User: How does a nanobody grip a site that mixes oily and aromatic side chains with acidic ones and a glycine-rich loop? The target is a bacterial Imm27 family immunity protein.

Target sequence: MCTLENMDIDSTESEIVGEWIEQSAGKVVANHSCERIDWLVKYALKEISVNGDSWEILYQNPKDGAYWEMSYPSSHMHGGGPPKLSKLSSALAKEKYGASSNT

Starting nanobody: QVQLVESGGGLVQAGGSLRLSCAASGYTSPFYFMGWYRQAPGKERELVAGILSIGGATYYADSVKGRFTISRDNAKNTVYLQMNSLKPEDTAVYYCAARESIVSPDLYWGQGTQVTVSS

Folding the sequences together gives this model.
């Protein structure tokens, strides 16, 4: 069981990679990183922009202004696969999403 | 109890169009993921198109890009697949699937609807 203290982004992190792991024969469960990503995108990060064609969503952390991109690197998998949340530089966020601030 | 009910399958000539619908019941909020899979005889079930509740993000298999469009109506808990320019190789049983949250990998499945594309 995860606590709220364990959910938020650590200052040293540059990515949070969700995985689905086999718990028993035929049963797959989400790892802790999936739960962190879910909590972060719902409660901690601000949605800025969506690239719908590739299942990529840009977020911004209001605490430090850092940009984070949610993506689905295994999107061909069962149910779209687990998510990944990756830190983007301000330059790349601007180039890819046109980001400077949400209007 | 979550239930997914597909409709709209049938027989159509190549080049034609079909619109599949999948209505979900037994759940009060939008599913995180809804999508369409297909399975032809002797082949593995494959994801054809999917749509997320977050940002309305969509996915398409390369074989259907530009021809198929997925959309959803969250108020009706319903997902649609518009299939245009159909080819015989699109012949398959099409299954609606839904996933409750980003955390759970478990999918709910519909019963399937047959799509047959004749030349």
């Amino acid at each position: 069981m995860c606590t709220l203290e364990n959910m938020d982004i650590d200052s040293t992190e540059s990515e949070i990679v969700g995985e689905w792991i086999e718990q028993s024969a035929g049963k797959v469960v989400a790892n802790h990183s999936c739960e962190r990503i879910d909590w972060l995108v719902k409660y901690a990060l601000k949605e800025i922009s969506v690239n719908g064609d590739s299942w990529e969503i840009l977020y911004q952390n209001p605490k430090d202004g850092a940009y984070w991109e949610m993506s689905y690197p295994s999107s061909h998998m069962h149910g779209g696969g687990p998510p990944k949340l990756s830190k983007l530089s301000s330059a790349l966020a601007k180039e890819k999403y046109g980001a400077s601030s949400n209007t | 109890q979550v239930q997914l009910v597909e409709s709209g399958g049938g027989l159509v000539q190549a080049g034609g169009s079909l619109r599949l619908s999948c209505a979900a019941s037994g759940y009060t909020s939008p599913f995180y993921f809804m999508g369409w899979y297909r399975q032809a005889p002797g082949k593995e079930r494959e994801l054809v198109a999917g749509i997320l509740s977050i940002g309305g993000a969509t996915y398409y298999a390369d074989s259907v890009k530009g021809r198929f469009t997925i959309s959803r109506d969250n108020a009706k808990n319903t997902v649609y697949l518009q299939m245009n320019s159909l080819k015989p190789e699109d012949t398959a049983v099409y299954y609606c699937a839904a996933r409750e949250s980003i955390v759970s990998p478990d999918l709910y499945w519909g019963q399937g609807t047959q799509v047959t594309v004749s030349s």

Reply: It has to cover nonpolar surface while leaving buried polar groups with hydrogen-bond partners. Every structure and outcome here is predicted, and none rests on a binding measurement. Numbering runs sequentially along each chain, without an antibody scheme. Each mutant is compared with the reference, the best design so far, and swaps are always in the binder. The starting nanobody, our first reference, has no reliable placement on the target.

User: What does G55→S in CDR2 do?

Reply: The mutant is inferior by the score. Serine adds a small polar side chain, but neither version docks convincingly, so contacts cannot explain the drop.

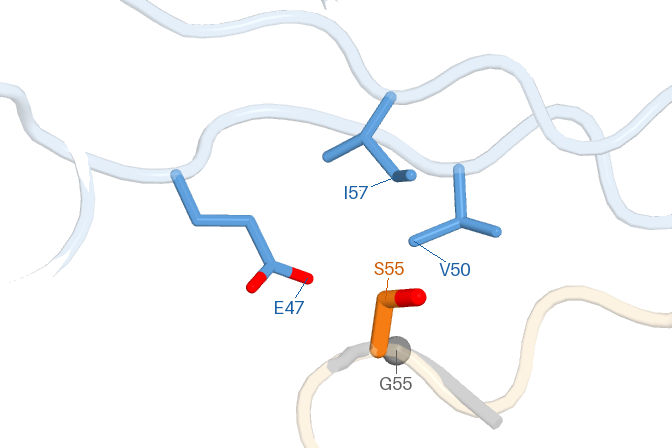
G55→S near target E47, V50 and I57, with the old side chain gray, the new one orange and target residues blue. Each close-up shows one of several predicted models, with close polar atoms joined by dashes; the text follows the consensus of the predictions, so the two can differ.

User: And A57→V with Y59→N, both in CDR2?

Reply: By the score, they are about level with the reference. One swap adds bulk and the other replaces a ring with an amide, yet the placement stays uncertain.

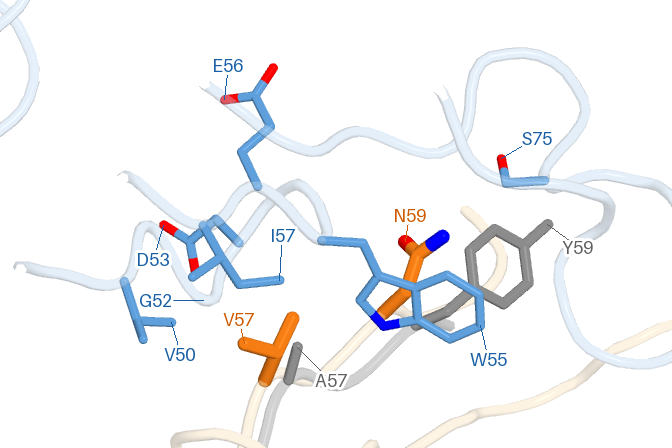
A57→V and Y59→N near target V50, D53, W55 and I57.

User: What about P105→T in CDR3?

Reply: It is superior by the score and becomes the reference. A credible complex appears, with T105 against target W20, V28, V29 and A30 and hydrogen-bonded to the V28 backbone. Threonine offers a methyl for this nonpolar patch, plus a hydroxyl and a backbone NH that proline lacks, which plausibly suits an exposed strand.

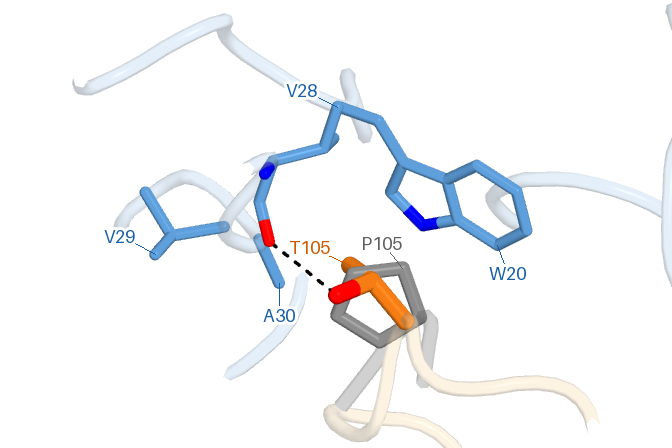
P105→T beside target W20, V28, V29 and A30.

User: How does T58→V in CDR2 fare?

Reply: The score is essentially unchanged, so threonine stays. These similarly shaped side chains both only graze the target loop from G52 to W55, and the hydroxyl seems to matter little.

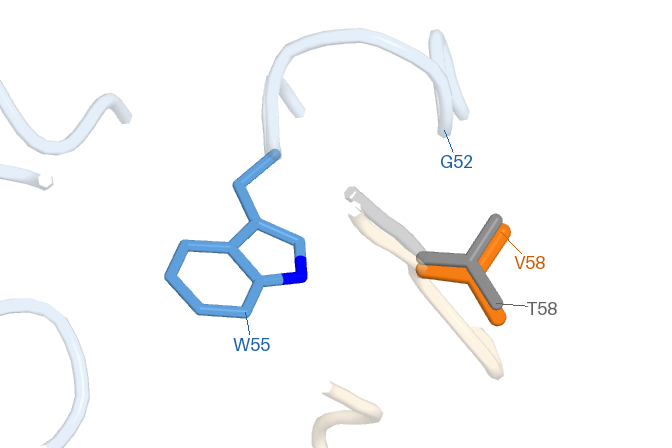
T58→V beside target G52 and W55.

User: Suppose Y32→E in CDR1 comes with R99→H in CDR3.

Reply: That mutant is far inferior by the score. Binder Y32 lies against target Y72 and hydrogen-bonds to it, while R99 touches target W20 and bonds to the backbone of G79 and G81. With the swaps, the docking becomes unreliable. Histidine lacks arginine's reach, and glutamate brings negative charge to an acidic target, but either could be responsible.

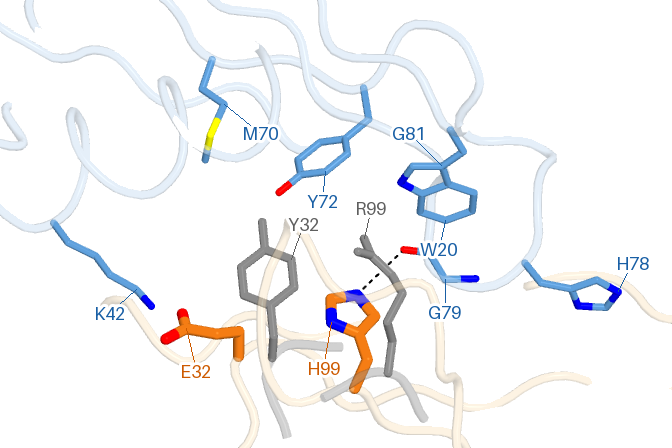
Y32→E and R99→H near target W20, Y72, G79 and G81.

User: What happens with L52→Y in CDR2?

Reply: By the score it is far inferior. Leucine nestles against target W55 and Y72, whereas the tyrosine version finds no dependable position. A longer, rigid ring may fit poorly beside those aromatics.

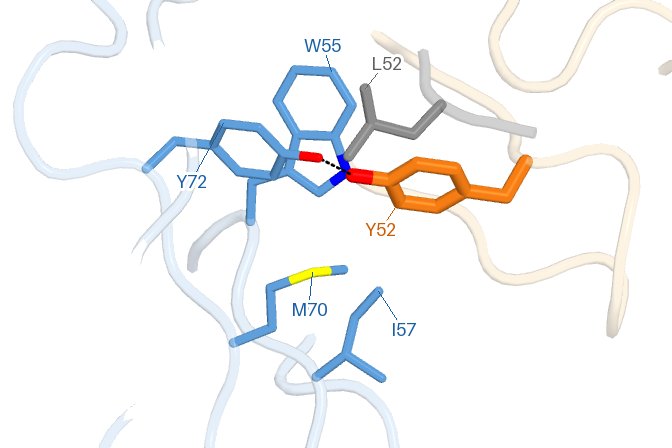
L52→Y near target W55, I57, M70 and Y72.

User: And G55→K together with R99→N?

Reply: The pair is inferior by the score. Binder G55 only skims target E47 and V50, R99 bonds to the glycine-rich loop, and the mutant has no trustworthy placement. Asparagine is probably too short to stand in for arginine, though lysine might also crowd CDR2.

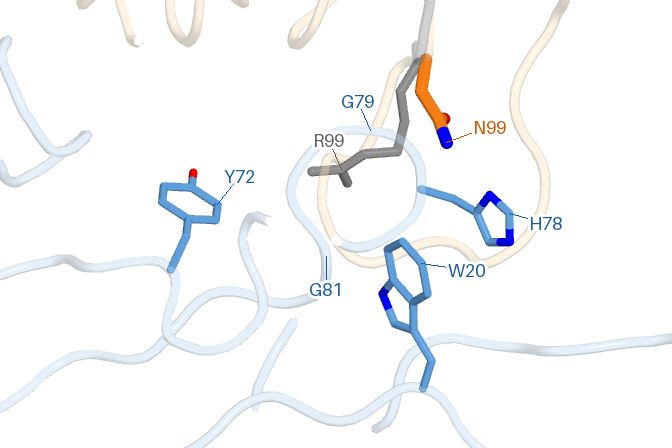
R99→N, laid onto the earlier design's pose, near target W20, G79 and G81.

User: What does I54→L in CDR2 change?

Reply: It roughly ties by the score and is not kept. Isoleucine touches target I57, while leucine touches target V41 and M70, apparently trading one nonpolar contact for a comparable one.

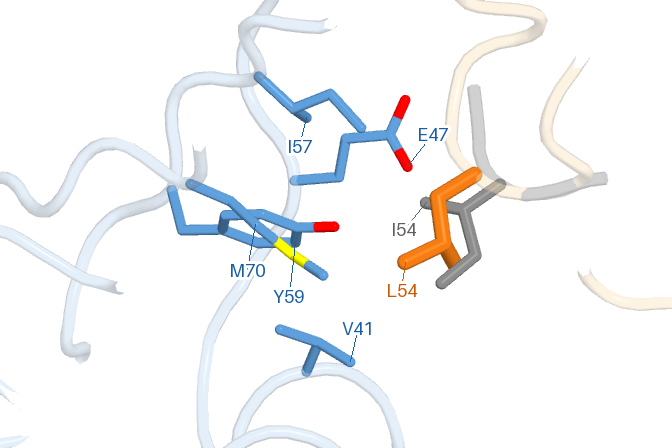
I54→L near target V41, I57 and M70.

User: How about T105→G?

Reply: This one is far inferior by the score. The fit against target W20 and V28 to A30 disappears, along with any convincing complex. Glycine has a backbone NH, so merely being rid of proline seems insufficient, and threonine's side chain probably matters.

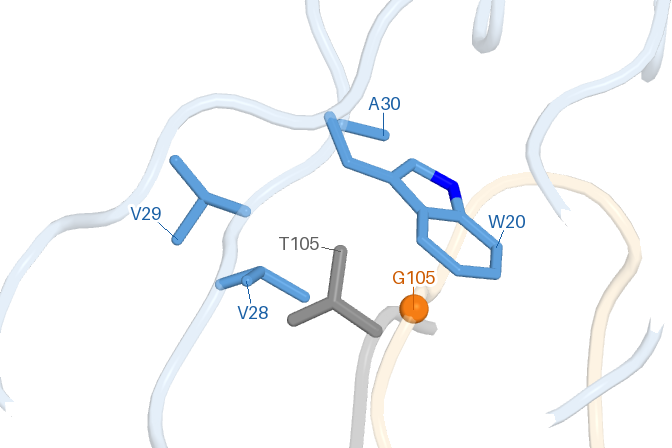
T105→G beside target W20, V28, V29 and A30.

User: What of F33→E in CDR1 with V103→P in CDR3?

Reply: By the score, the mutant is far inferior. Binder F33 rests on target W55 and G79, and V103 on the helix at target C34, E35 and D38. After the swaps, no placement is reliable. Burying a charge and constraining the loop with proline could each be costly.

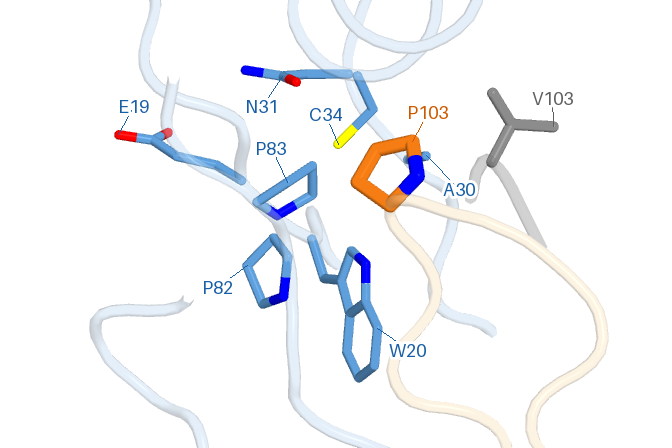
V103→P, laid onto the earlier design's pose, near target W20, A30 and C34.

User: And I54→G with T105→P?

Reply: Together they are inferior by the score. Glycine removes the side chain touching target I57, proline replaces the threonine bonded to target V28, and the docking turns uncertain. That echoes the starting design, which also has P105, though the glycine's share is unknown.

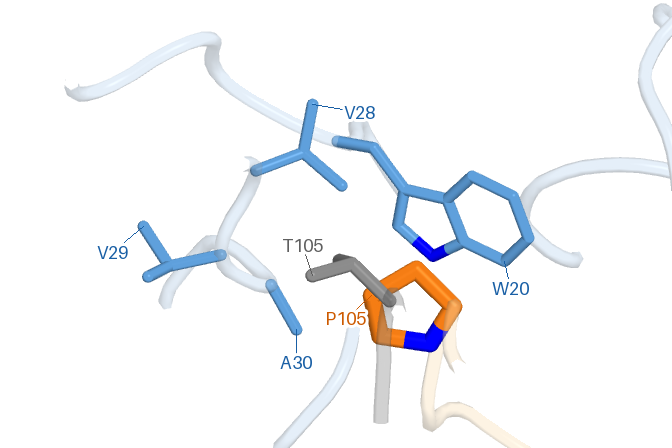
T105→P beside target W20, V28, V29 and A30.

User: What if L52→G is paired with T58→G?

Reply: The result is inferior by the score, although a complex still forms. Position 52 loses its hold on target W55 and Y72, and position 58 merely brushes W55. Binder A57 also loses its packing and backbone bond with that tryptophan. A new contact between binder I102 and target C34 seems too little to offset a loosened CDR2.

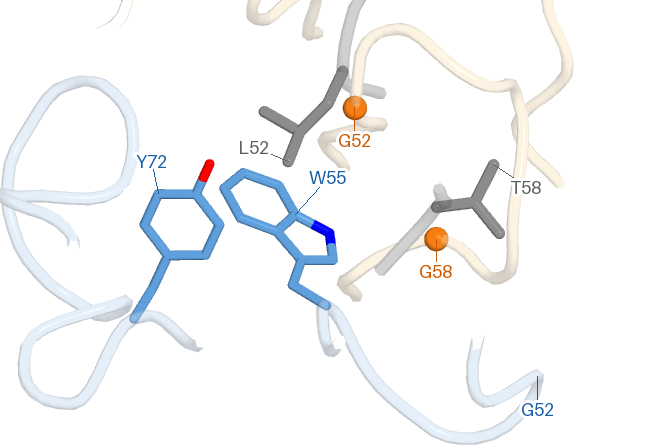
L52→G and T58→G near target G52, W55 and Y72.

User: What does S104→G in CDR3 do?

Reply: It proves far inferior by the score. Serine hardly reaches target W20, so direct contacts don't explain why the glycine version has no settled position. Extra flexibility may disturb the neighbouring binder residues V103 and T105.

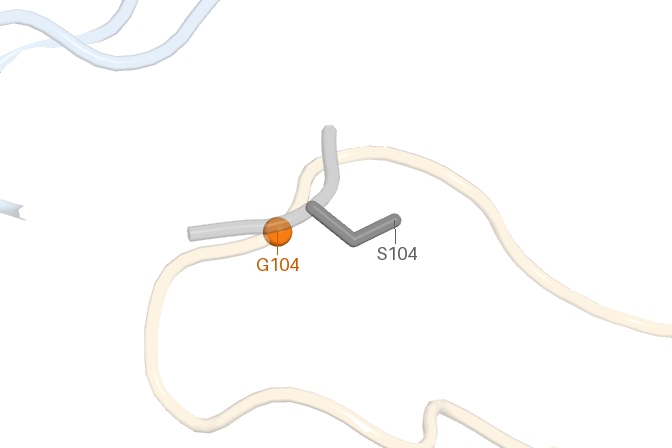
S104→G, with no target residue close enough to be drawn.

User: How does T58→V fare alongside Y59→L?

Reply: This mutant is far superior by the score, and both swaps enter the reference. Position 58 goes from grazing the loop to resting on target D53, with a backbone-to-backbone hydrogen bond to target S54. Leucine keeps tyrosine's contact with target W55. Binder G55 gains a backbone bond to target E47, A57 meets target V50, and Y60 meets target D53, while binder Y32 and R99 lose packing against target Y72 and W20, respectively.

Since T58→V alone makes little difference, the gain probably needs L59, alone or with valine. The smaller side chain may let CDR2 settle closer.

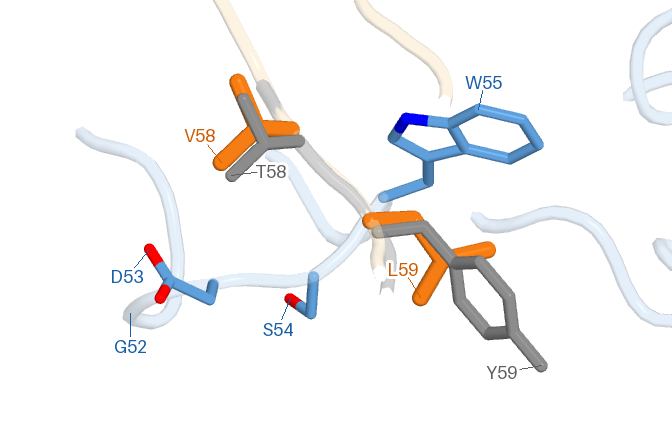
T58→V and Y59→L beside target G52, D53, S54 and W55.

User: What about Y32→L?

Reply: By the score, it is inferior. Leucine cannot make tyrosine's hydrogen bond to target Y72 and scarcely reaches that ring. Binder I102 gains target C34, but G55 loses its bond to target E47 and A57 leaves target V50 and I57. Tyrosine may therefore help hold CDR2 in position too.

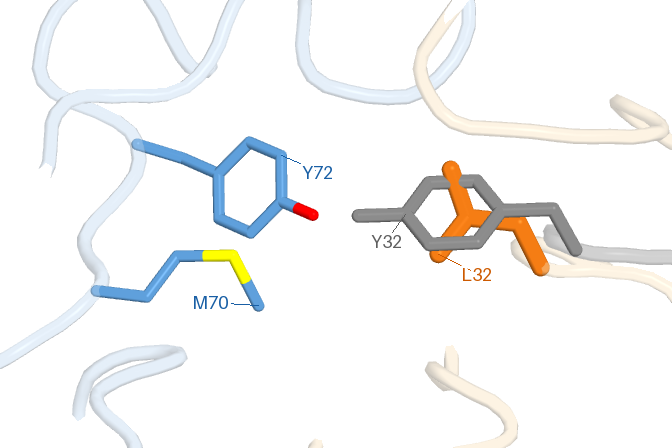
Y32→L near target M70 and Y72.

User: And two tyrosines, L52→Y and T105→Y?

Reply: They are far inferior by the score. Y52 keeps target W55 and Y72 and adds packing and a bond to the G80 backbone. Y105 keeps target W20 and V28 and reaches H78, but gives up V29, A30 and the V28 bond for a backbone bond with H78. Binder F33 shifts from target W55 to G80, R99 regains target W20, and CDR2 loses target E47 and V50. The rings seem to make new contacts by displacing better ones. L52→Y is also harmful alone, so the cost of Y105 is unclear.

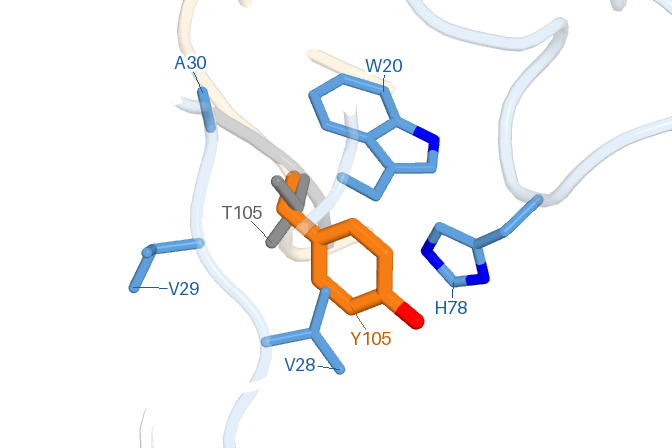
T105→Y near target W20, V28, V29, A30 and H78.

User: What happens with V103→Y?

Reply: The mutant comes out far inferior by the score. Tyrosine keeps valine's contacts with target C34 and D38 but loses E35. Binder Y32 regains packing with target Y72, yet G55, A57 and Y60 lose target E47, V50 and D53, respectively. A bulky ring against the helix may tilt the whole nanobody.

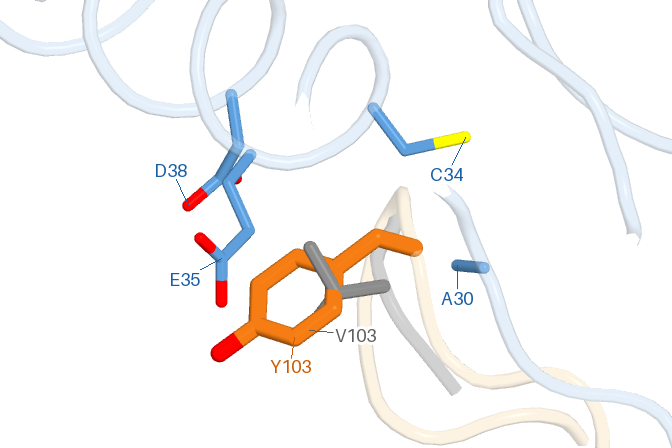
V103→Y beside target A30, C34, E35 and D38.

User: How does I54→L do on this reference?

Reply: Here it is superior by the score and is carried forward. Both isomers touch target I57 and M70, so local contacts explain little. Binder Y32 regains packing with target Y72, while I102 loses target M70. The earlier tie suggests that leucine's benefit depends on how the rest of CDR2 sits.

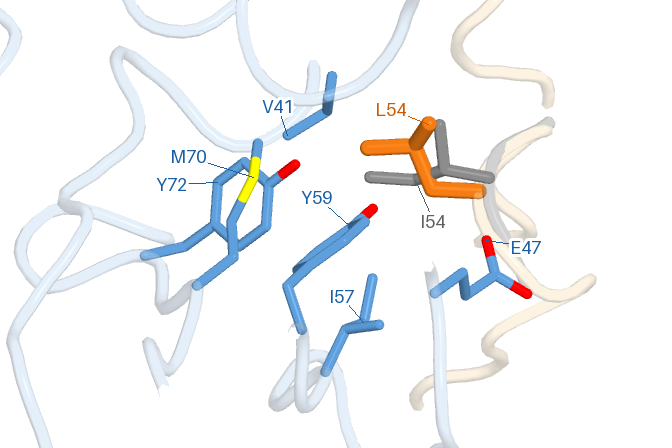
I54→L near target V41, I57, M70 and Y72.

User: And G56→N in CDR2 with S104→R?

Reply: By the score the pair is superior, and both swaps are kept. Neither new residue touches the target consistently, and binder L54 and V103 lose target I57 and C34, respectively, so contacts don't account for the gain. Arginine might complement the target's negative charge, or asparagine might steady its loop, but neither swap is tested alone.

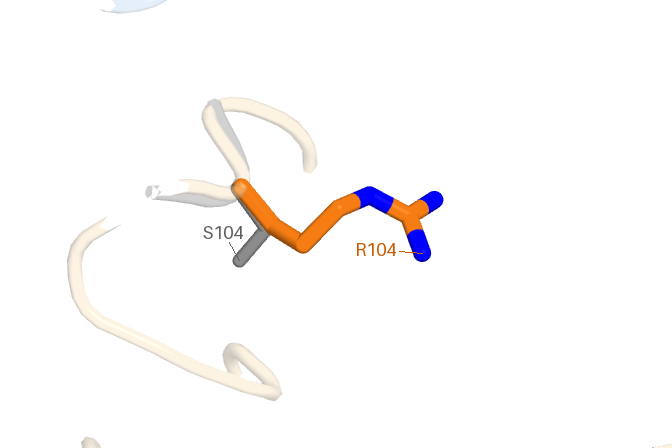
S104→R, with no target residue close enough to be drawn.

User: Which design is best overall?

Reply: That last mutant, which carries I54→L, G56→N, T58→V, Y59→L, S104→R and P105→T. It is far superior to the start by the score, and its interface is predicted with confidence.

Final nanobody: QVQLVESGGGLVQAGGSLRLSCAASGYTSPFYFMGWYRQAPGKERELVAGILSLGNAVLYADSVKGRFTISRDNAKNTVYLQMNSLKPEDTAVYYCAARESIVRTDLYWGQGTQVTVSS

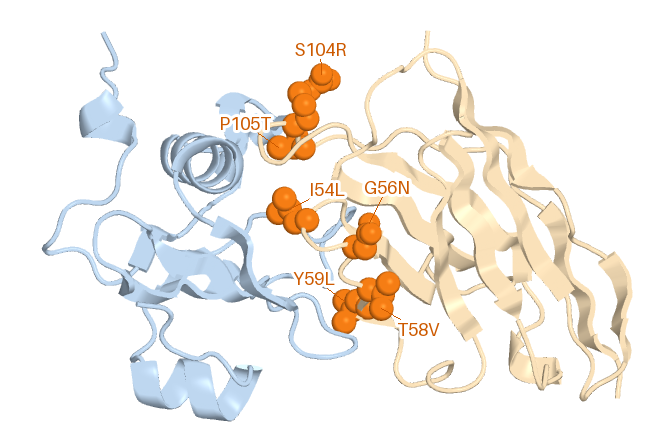
The final complex, with the target pale blue, the binder pale orange and side chains that differ from the start as orange spheres.

User: So what does this target want from a binder?

Reply: The predictions favor nonpolar cover around target W55 and Y72, supplied by binder F33, L52, A57 and L59, with a tyrosine at 32 to hydrogen-bond to Y72. They favor leucine at 54 against target V41 and M70. CDR2 should lie close enough for binder G55, A57 and V58 to make backbone bonds with target E47, W55 and S54, respectively, and for V58 and Y60 to rest on target D53.

In CDR3, they favor threonine at 105 against target W20, V28 and V29, and compact valine at 103 beside I102 on the target helix. The target's glycine-rich loop offers backbone partners to binder R99 and framework Y37, while binder L107 covers target H78. Arginine's long hydrogen-bond donor appears to suit position 99, although it is only ever replaced alongside another swap.

The clearest things to avoid are tyrosine at binder positions 52 and 103, leucine at 32, glycine at 104 or 105, and proline at 105. Glutamate at 32 or 33 is suspect, but seen only in paired swaps. Overall, the predictions favor side chains that let CDR2 and CDR3 sit against the target together, even over larger ones that add local contacts.